# Mutating a nanobody against divalent cation tolerance protein

Our target was divalent cation tolerance protein.

Target sequence: MSGGGCGMTRAIVVQTATALLEEAERIAQALLEEGLAACVQITPIRSRYVWKGRIERQDEHLLLIKTREDLFESVHGRILALHGYEQPEVIALPVSDGDPGYLAWIAEVTRRRD

Starting nanobody, numbered sequentially rather than by an antibody scheme: EVQLLESGGGEVQPGGSLRLSCAASGFTFSKYRESWYRQAPGKQREWVSTITSSGSTYYAESVKGRFTISRDNAKNTLYLQMSSLRAEDTAVYYCAKQEVEDKYRLNEENEDYWGQGTLVTVKP

Structure prediction before any mutation:
């Protein structure tokens, strides 16, 4: 349910994973420079997944992207423009609760620029 | 091999419209994401829009509501319909094909392919 008293949109964490650290860094840099994310955390992960009928394993780099819910479509498209996977993970996790100052900060740094 | 040729640029008044085209060859066009980028003099190349193989569209905040990306897979052509043009839209516009084969993007072979660009000038 959207609609707080002050009209602020909900924060989300968008997740995606890349094969190369350089790719993760390019995505993070683009999102931050363009005001599409307040913070991008990058961590190495091990993945196992089903792809074309086989279980694959891959070392990847997980991006946790802190942003506003109403920016998801733009974040998704920007990731797709940079991401090398045929079917990249791009999912949004709603922030159900958080420190009010931190959440306000996310909204402030992702406020639209001219 | 892979070839992308943009066309449709030109001079236009503020508030005007242009339609850019990108003729693609050398790959199975319908299977790939395609994007438009632009580069104004003295600035970094800027992402504008992406369309997926399934037809979903995404836009930079600066062009949302004014630009429409589309594709015609039968003609191997990518389009960008631009309206309500502003002086800040002045740039060379490029179409790009992303290499999306999972194995080759998993290695160091991360070469996107670019056209030569088409100039759009919006008069002050």
């Amino acid at each position: 349910m959207s609609g707080g008293g002050c009209g602020m949109t909900r924060a989300i964490v968008v997740q995606t994973a890349t094969a190369l650290l350089e790719e993760a860094e390019r995505i993070a840099q683009a999102l931050l420079e363009e005001g599409l994310a307040a913070c991008v955390q990058i961590t190495p992960i091990r993945s196992r997944y089903v792809w074309k009928g086989r279980i694959e394993r891959q070392d990847e780099h997980l991006l946790l992207i802190k942003t506003r819910e109403d920016l998801f479509e733009s974040v998704h498209g920007r990731i797709l423009a940079l991401h090398g996977y045929e079917q990249p993970e791009v999912i949004a996790l709603p922030v159900s609760d958080g420190d009010p100052g931190y959440l306000a900060w996310i909204a402030e740094v992702t406020r639209r620029r001219d | 091999e892979v070839q992308l040729l943009e066309s449709g640029g030109g001079e236009v008044q503020p508030g005007g419209s242009l339609r850019l085209s990108c003729a693609a060859s050398g790959f199975t066009f319908s299977k790939y994401r395609e994007s438009w980028y632009r580069q104004a003099p003295g600035k970094q190349r800027e992402w504008v829009s992406t369309i997926t193989s399934s037809g979903s569209t995404y836009y930079a905040e600066s062009v949302k509501g004014r630009f429409t990306i589309s594709r015609d897979n039968a003609k191997n052509t990518l389009y960008l319909q631009m309206s309500s043009l502003r002086a800040e839209d002045t740039a060379v516009y490029y179409c790009a094909k992303q290499e999306v084969e999972d194995k080759y993007r998993l290695n160091e072979e991360n070469e996107d392919y670019w056209g030569q660009g088409t100039l759009v000038t919006v008069k002050p």

Every structure and outcome here reflects how a prediction model saw the interface, and none was measured in a lab.

## 1. Y58Q/R105K

We began with a double mutant. The nanobody's Y58, in CDR2, lay against target H76, G77 and L80, while its R105, in CDR3, only grazed target A19 and Y85.

Predicted affinity decreased, so we kept the starting design. The model could not place the mutant reliably. Taking an aromatic ring off the target helix may have hurt, but we could not separate the two mutations.

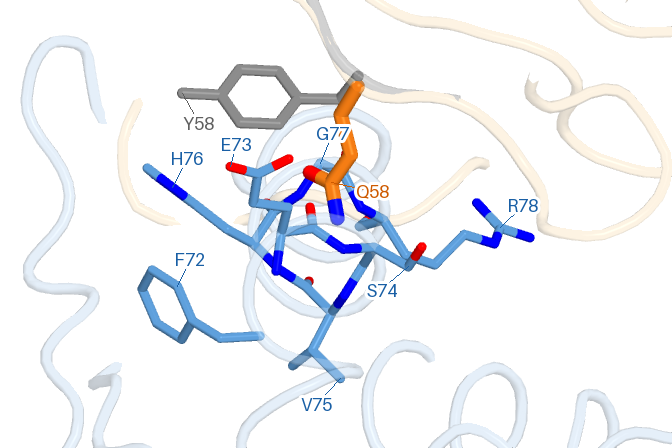
Y58Q is overlaid on the earlier pose near target H76 and G77, with the old side chain gray, the new one orange and target residues blue. Throughout, dashed lines are the polar contacts of just the one model drawn; some don't hold up in repeat predictions, and the text doesn't count them.

## 2. R105Y

Next, binder R105 changed alone, putting a neutral ring where arginine had brushed target A19 and Y85.

The modelled interaction got weaker, and the starting design stayed. No dependable pose emerged. Perhaps the arginine mattered for charge or loop shape, since its faint contacts did not explain the loss.

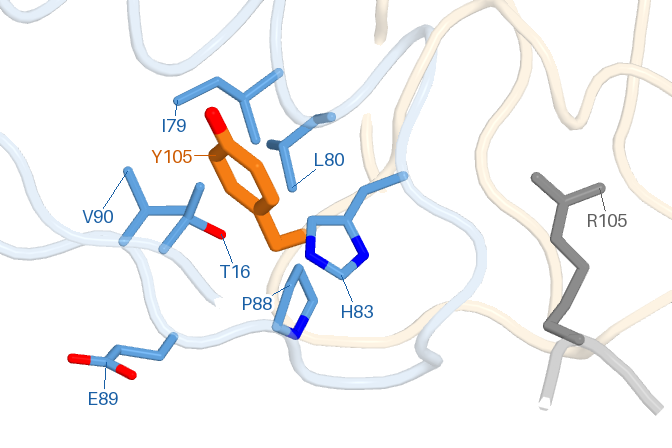
R105Y is laid onto the earlier pose, with target L80, H83 and P88 drawn.

## 3. Q98K/R105E

This mutant reversed the charge of the lightly engaged R105 and added a positive charge elsewhere in CDR3. There, Q98 had rested on target A81 and hydrogen-bonded to the backbone of L80, A81 and H83.

By the score, the pair was inferior to the starting design and was dropped. Its placement was uncertain, leaving either mutation a possible cause.

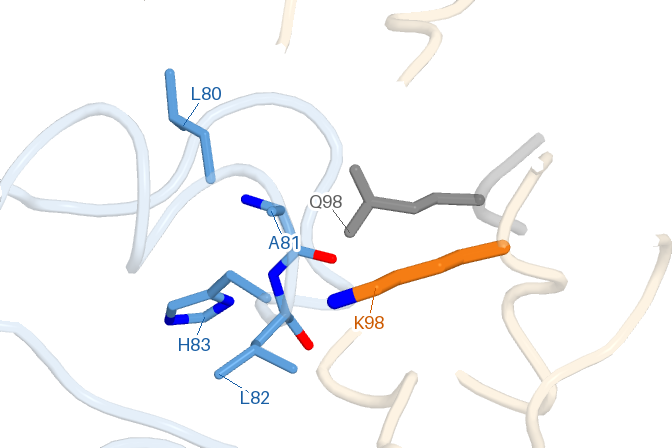
Q98K is superimposed on the earlier pose beside target L80, A81, L82 and H83.

## 4. R33H/R105E

The same reversal at the peripheral R105 now came with a CDR1 mutation. Binder R33 had leaned on target L80 and hydrogen-bonded to the backbone of L80, H83, Y85 and E86.

We saw predicted affinity decrease, and again kept the start. There was no trustworthy pose to inspect. Histidine probably lacked arginine's reach, although R105E could also have been responsible.

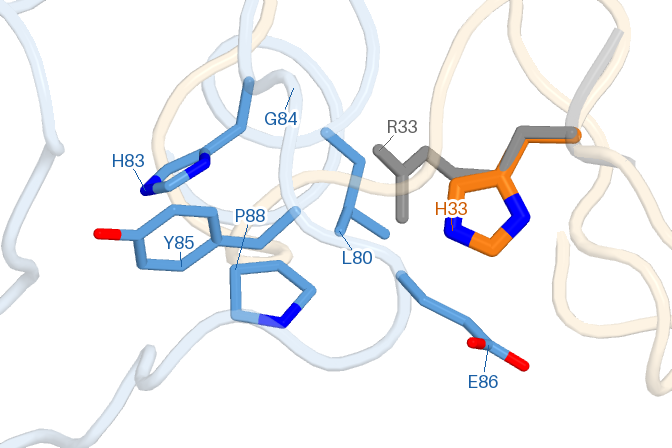
R33H is shown on the earlier pose among target L80, H83, Y85 and E86.

## 5. Q98K

Then came Q98K alone, replacing the CDR3 glutamine that bonded to the target backbone at L80, A81 and H83.

Predicted affinity increased greatly, making this the best design so far. K98 gave up those bonds and settled against target L82. Elsewhere, binder Y37 gained a hydrogen bond to target R78, and binder V100 gained packing against target G84 and Y85, so the benefit may have come from a better overall fit. Looking back, this implicated R105E in the third mutant.

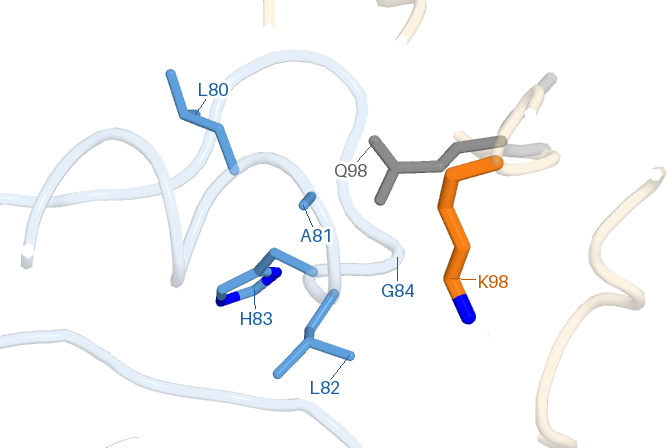
Q98K appears beside the target stretch from L80 to G84.

## 6. Y104R

With K98 carried forward, arginine replaced a CDR3 tyrosine that only skimmed target Y49 and Q58.

The modelled interaction got stronger, and we kept this mutation too. R104 lay against target W51 and E56 and formed a salt bridge with E56. Arginine suits an aromatic ring beside an acid, which plausibly outweighed both its nearness to the target's positive K52 and the loss of binder D102's salt bridge to that lysine.

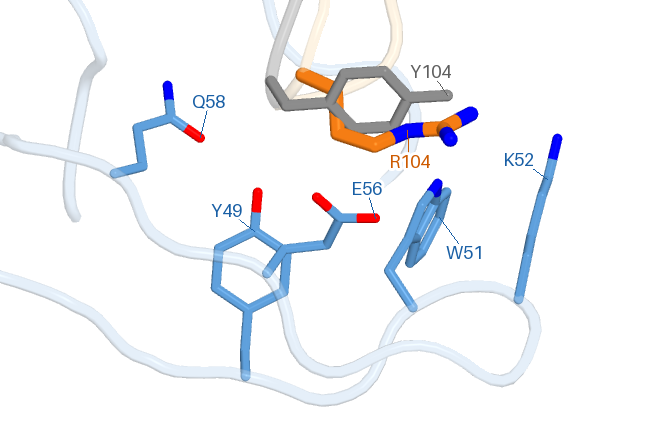
Y104R is shown with target Y49, W51, K52, E56 and Q58.

## 7. R104P

That new arginine, with its contacts to target W51 and E56, then became proline.

The result was inferior by the score, so R104 stayed. Proline touched target Y49, Q58 and Y85 but offered no salt bridge. Binder K103 also lost its backbone hydrogen bond to target Q58, and binder L106 left target A19, suggesting that the rigid ring had reshaped the loop.

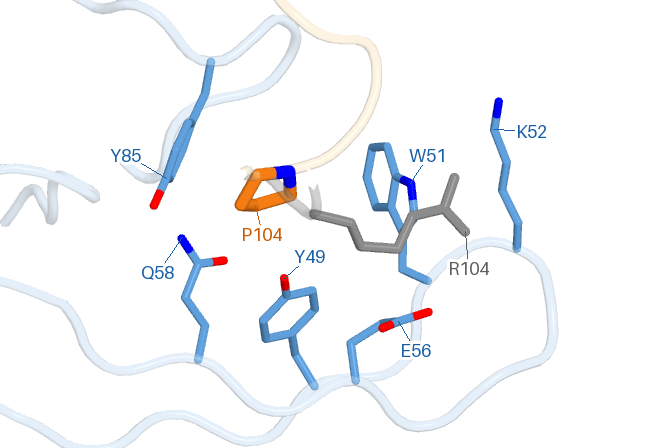
R104P is pictured among target Y49, W51, E56, Q58 and Y85.

## 8. N110P

Farther along CDR3, proline replaced N110, which made only glancing contact with target G84.

Predicted affinity was essentially unchanged, and the best design so far kept its asparagine. P110 had no lasting contact with the target, so this position probably contributed little.

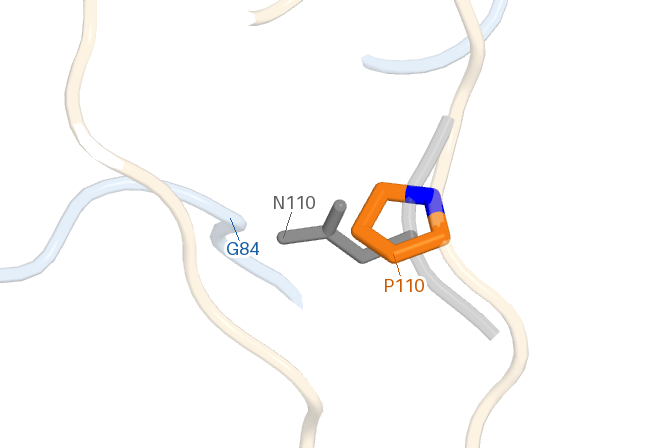
N110P is drawn with target G84.

## 9. Y58R

Back in CDR2, arginine replaced the tyrosine covering target H76, G77 and L80.

The modelled interaction got much weaker, and we retained Y58. The model found no convincing arrangement for the complex. Glycine leaves a shallow patch on a helix, and a flat ring may have covered it better than a flexible, charged chain could.

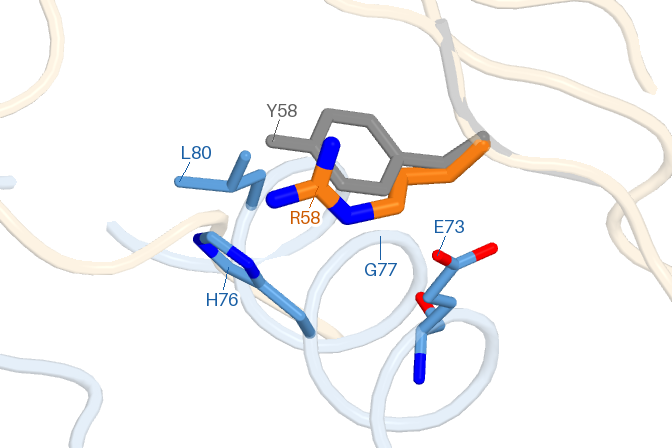
Y58R is overlaid on the earlier pose beside target E73, H76, G77 and L80.

## 10. R33K/K103R

Both mutations here preserved charge. Binder R33 had held the target backbone at L80, H83, Y85 and E86. In CDR3, K103 had rested on target Y49 and Y85, with its backbone bonded to target Q58.

Predicted affinity decreased sharply, and the pair was discarded. No reliable pose was available. Lysine cannot reproduce arginine's fan of hydrogen-bond donors, which made R33K a suspect, though this mutant did not isolate it.

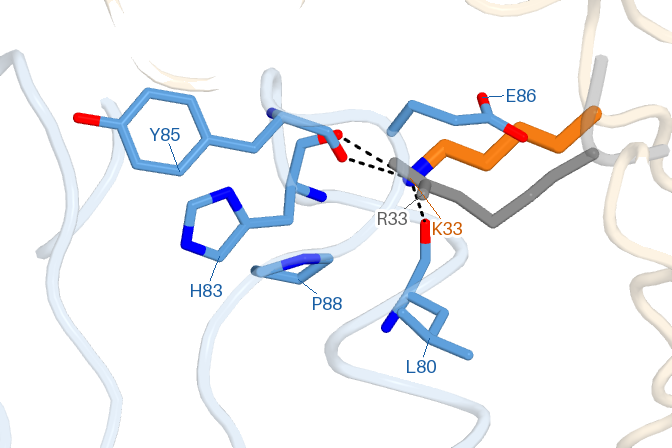
R33K is shown with target L80, H83, Y85, E86 and P88.

## 11. E101F/K103L

Two charged CDR3 residues became hydrophobic. E101 had made backbone-to-backbone hydrogen bonds with target G84 and E86, while K103 contacted target Y49, Q58 and Y85.

By the score, this was far inferior to the best design so far, and we set it aside. F101 kept the bond to G84 but lost the one to E86, and L103 lay against target W51 and Y85. Binder R104 also came near the target's positive R54. The loop probably fitted less well, through either mutation or both.

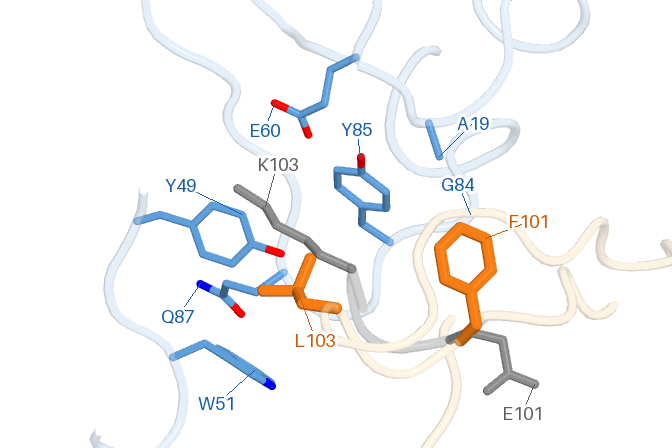
E101F/K103L appears with target Y49, W51, G84 and Y85.

## 12. Y58L

Leucine now took the place of the CDR2 ring that sat on target H76, G77 and L80.

A large decrease in predicted affinity followed, so tyrosine stayed. L58 touched target E73, H76 and G77 but missed L80. New contacts elsewhere, including a salt bridge from binder K64 to target E73, did not compensate. Taken with the glutamine and arginine mutants, this suggested that tyrosine's broad ring mattered more than hydrophobicity alone.

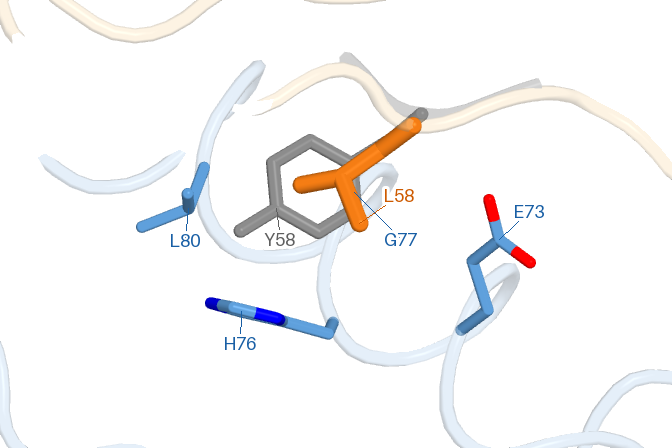
Y58L is drawn alongside target E73, H76, G77 and L80.

## 13. N107Y/E108W

Large aromatics replaced two CDR3 neighbours, each of which had just brushed target L20.

The modelled interaction got far weaker, and neither mutation was kept. Y107 found no stable partner, while W108 lay against target L20, E23 and G84. Meanwhile, binder K103 lost its backbone bond to target Q58, and binder R104 left target W51. Accommodating the bulk may have displaced more useful contacts.

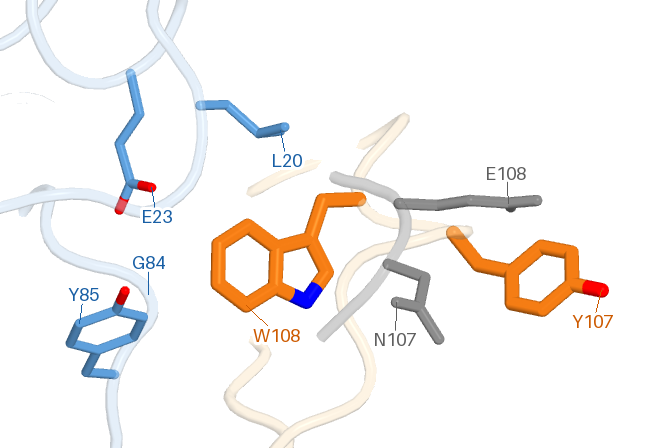
N107Y/E108W is shown near target L20, E23 and G84, with the old binder laid onto the new pose.

## 14. V100P/L106V

These CDR3 mutations shared a patch of the target. V100 had covered target G84, Y85 and E86, and L106 had reached target A19, G84 and Y85.

Predicted affinity decreased steeply, leaving the best design so far in place. P100 touched only E86, V106 made no persistent contact, and binder R104 slipped off target W51. A stiffer backbone and a shorter side chain could each have loosened the loop's hold.

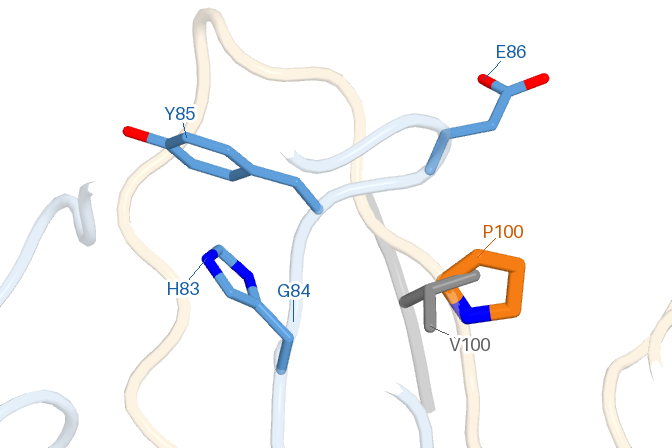
V100P is pictured beside target H83, G84, Y85 and E86.

## 15. E109I

In CDR3, E109 had touched target L20 and formed a salt bridge with target R26. Here it became isoleucine.

The modelled interaction held about level, and we stayed with glutamate. I109 nestled against target L20, E22, E23 and R26, so broader packing apparently made up for the lost salt bridge.

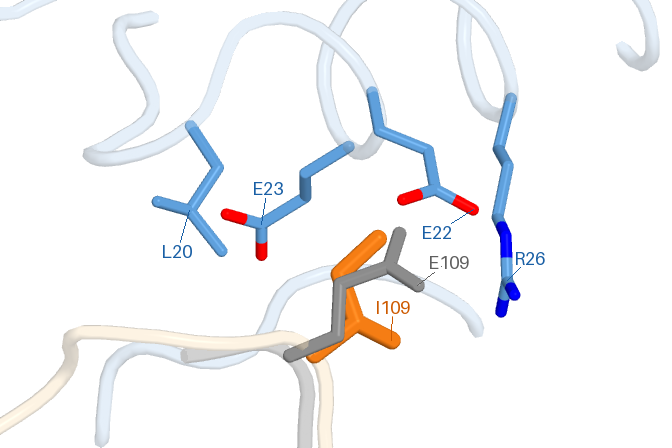
E109I appears among target L20, E22, E23 and R26.

## 16. R33E

This mutant reversed the charge of the CDR1 arginine bonded to the target backbone at L80, H83, Y85 and E86.

It proved far inferior by the score, and R33 remained. The model could not settle on a pose. Glutamate cannot donate hydrogen bonds to backbone carbonyls, and together with the histidine and lysine mutants, this suggested a need for arginine's particular reach and geometry.

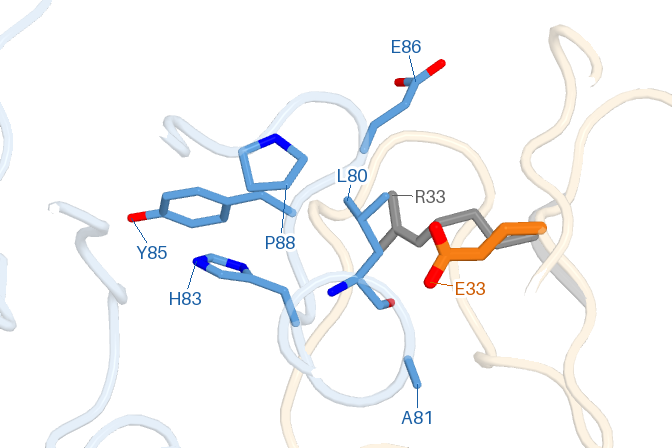
R33E is superimposed on the earlier pose near target L80, H83, Y85 and E86.

## 17. S54D/K103R

Here K103R was paired with a CDR2 mutation at S54, which had no regular contact with the target. K103 had lain against target Y49 and Y85 and bonded through its backbone to target Q58.

Predicted affinity increased, and both mutations entered the best design so far. R103 preserved those contacts and added a salt bridge with target E60, while D54 remained unengaged. The bridge was a plausible explanation, though neither mutation was tested alone. This also pointed toward R33K as the problem in the tenth mutant.

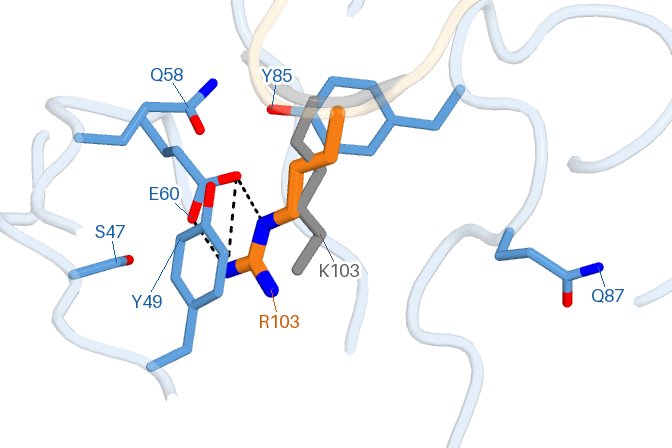
K103R is shown with target Y49, Q58, E60 and Y85.

## 18. E108G

Glycine removed the side chain of E108, a CDR3 residue in faint contact with target L20.

The modelled interaction got weaker, so we kept E108. G108 still grazed L20, but binder E109 lost its contacts with target L20 and R26, and binder L106 left target G84. Added flexibility may have unsettled these neighbours.

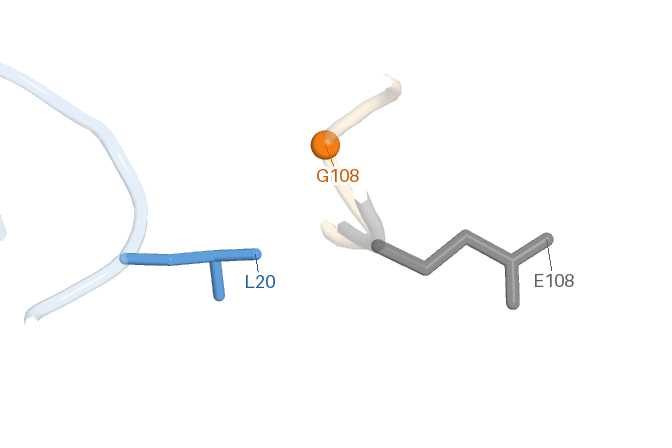
E108G is drawn beside target L20.

## The resulting design

The overall best was mutant 17, carrying S54D/Q98K/K103R/Y104R. Its predicted affinity had increased greatly over the start, and its interface was modelled with confidence.

Final sequence: EVQLLESGGGEVQPGGSLRLSCAASGFTFSKYRESWYRQAPGKQREWVSTITSDGSTYYAESVKGRFTISRDNAKNTLYLQMSSLRAEDTAVYYCAKKEVEDRRRLNEENEDYWGQGTLVTVKP

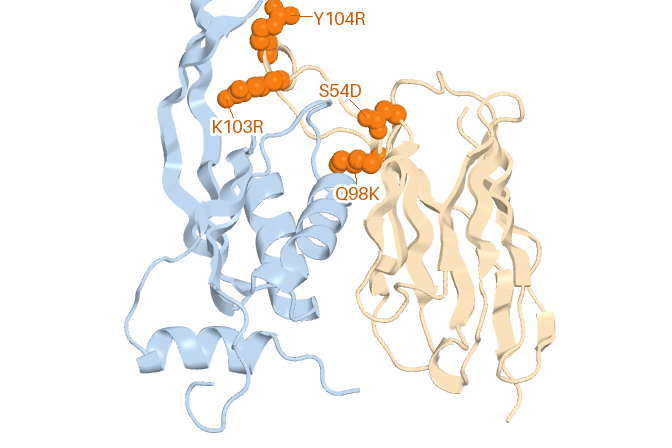
The whole final complex shows the target in pale blue, the binder in pale orange and the side chains of S54D/Q98K/K103R/Y104R as orange spheres.

So what did this target want? The predictions favored arginine at binder position 33, bonding to the target backbone between L80 and E86, and tyrosine at 58, covering the target helix around G77. The nanobody's Y37, W47, Y59, E61 and K64 supported it along that helix.

In CDR3, they favored lysine at 98, the clearest single gain, and arginines at 103 and 104, where target aromatics lay beside the acids E60 and E56. Binder V100 and L106 supplied hydrophobic packing around target G84 and Y85, while the backbone of binder E101 paired with the same target loop. Position 109 accepted either a salt bridge or nonpolar packing.

The predictions argued against replacing binder R33 or Y58, or even the lightly engaged R105. They also disfavored proline at 104, glycine at 108, and the paired mutations that made CDR3 greasier or bulkier or trimmed its packing. A new contact was seldom worth disturbing those the loop already made.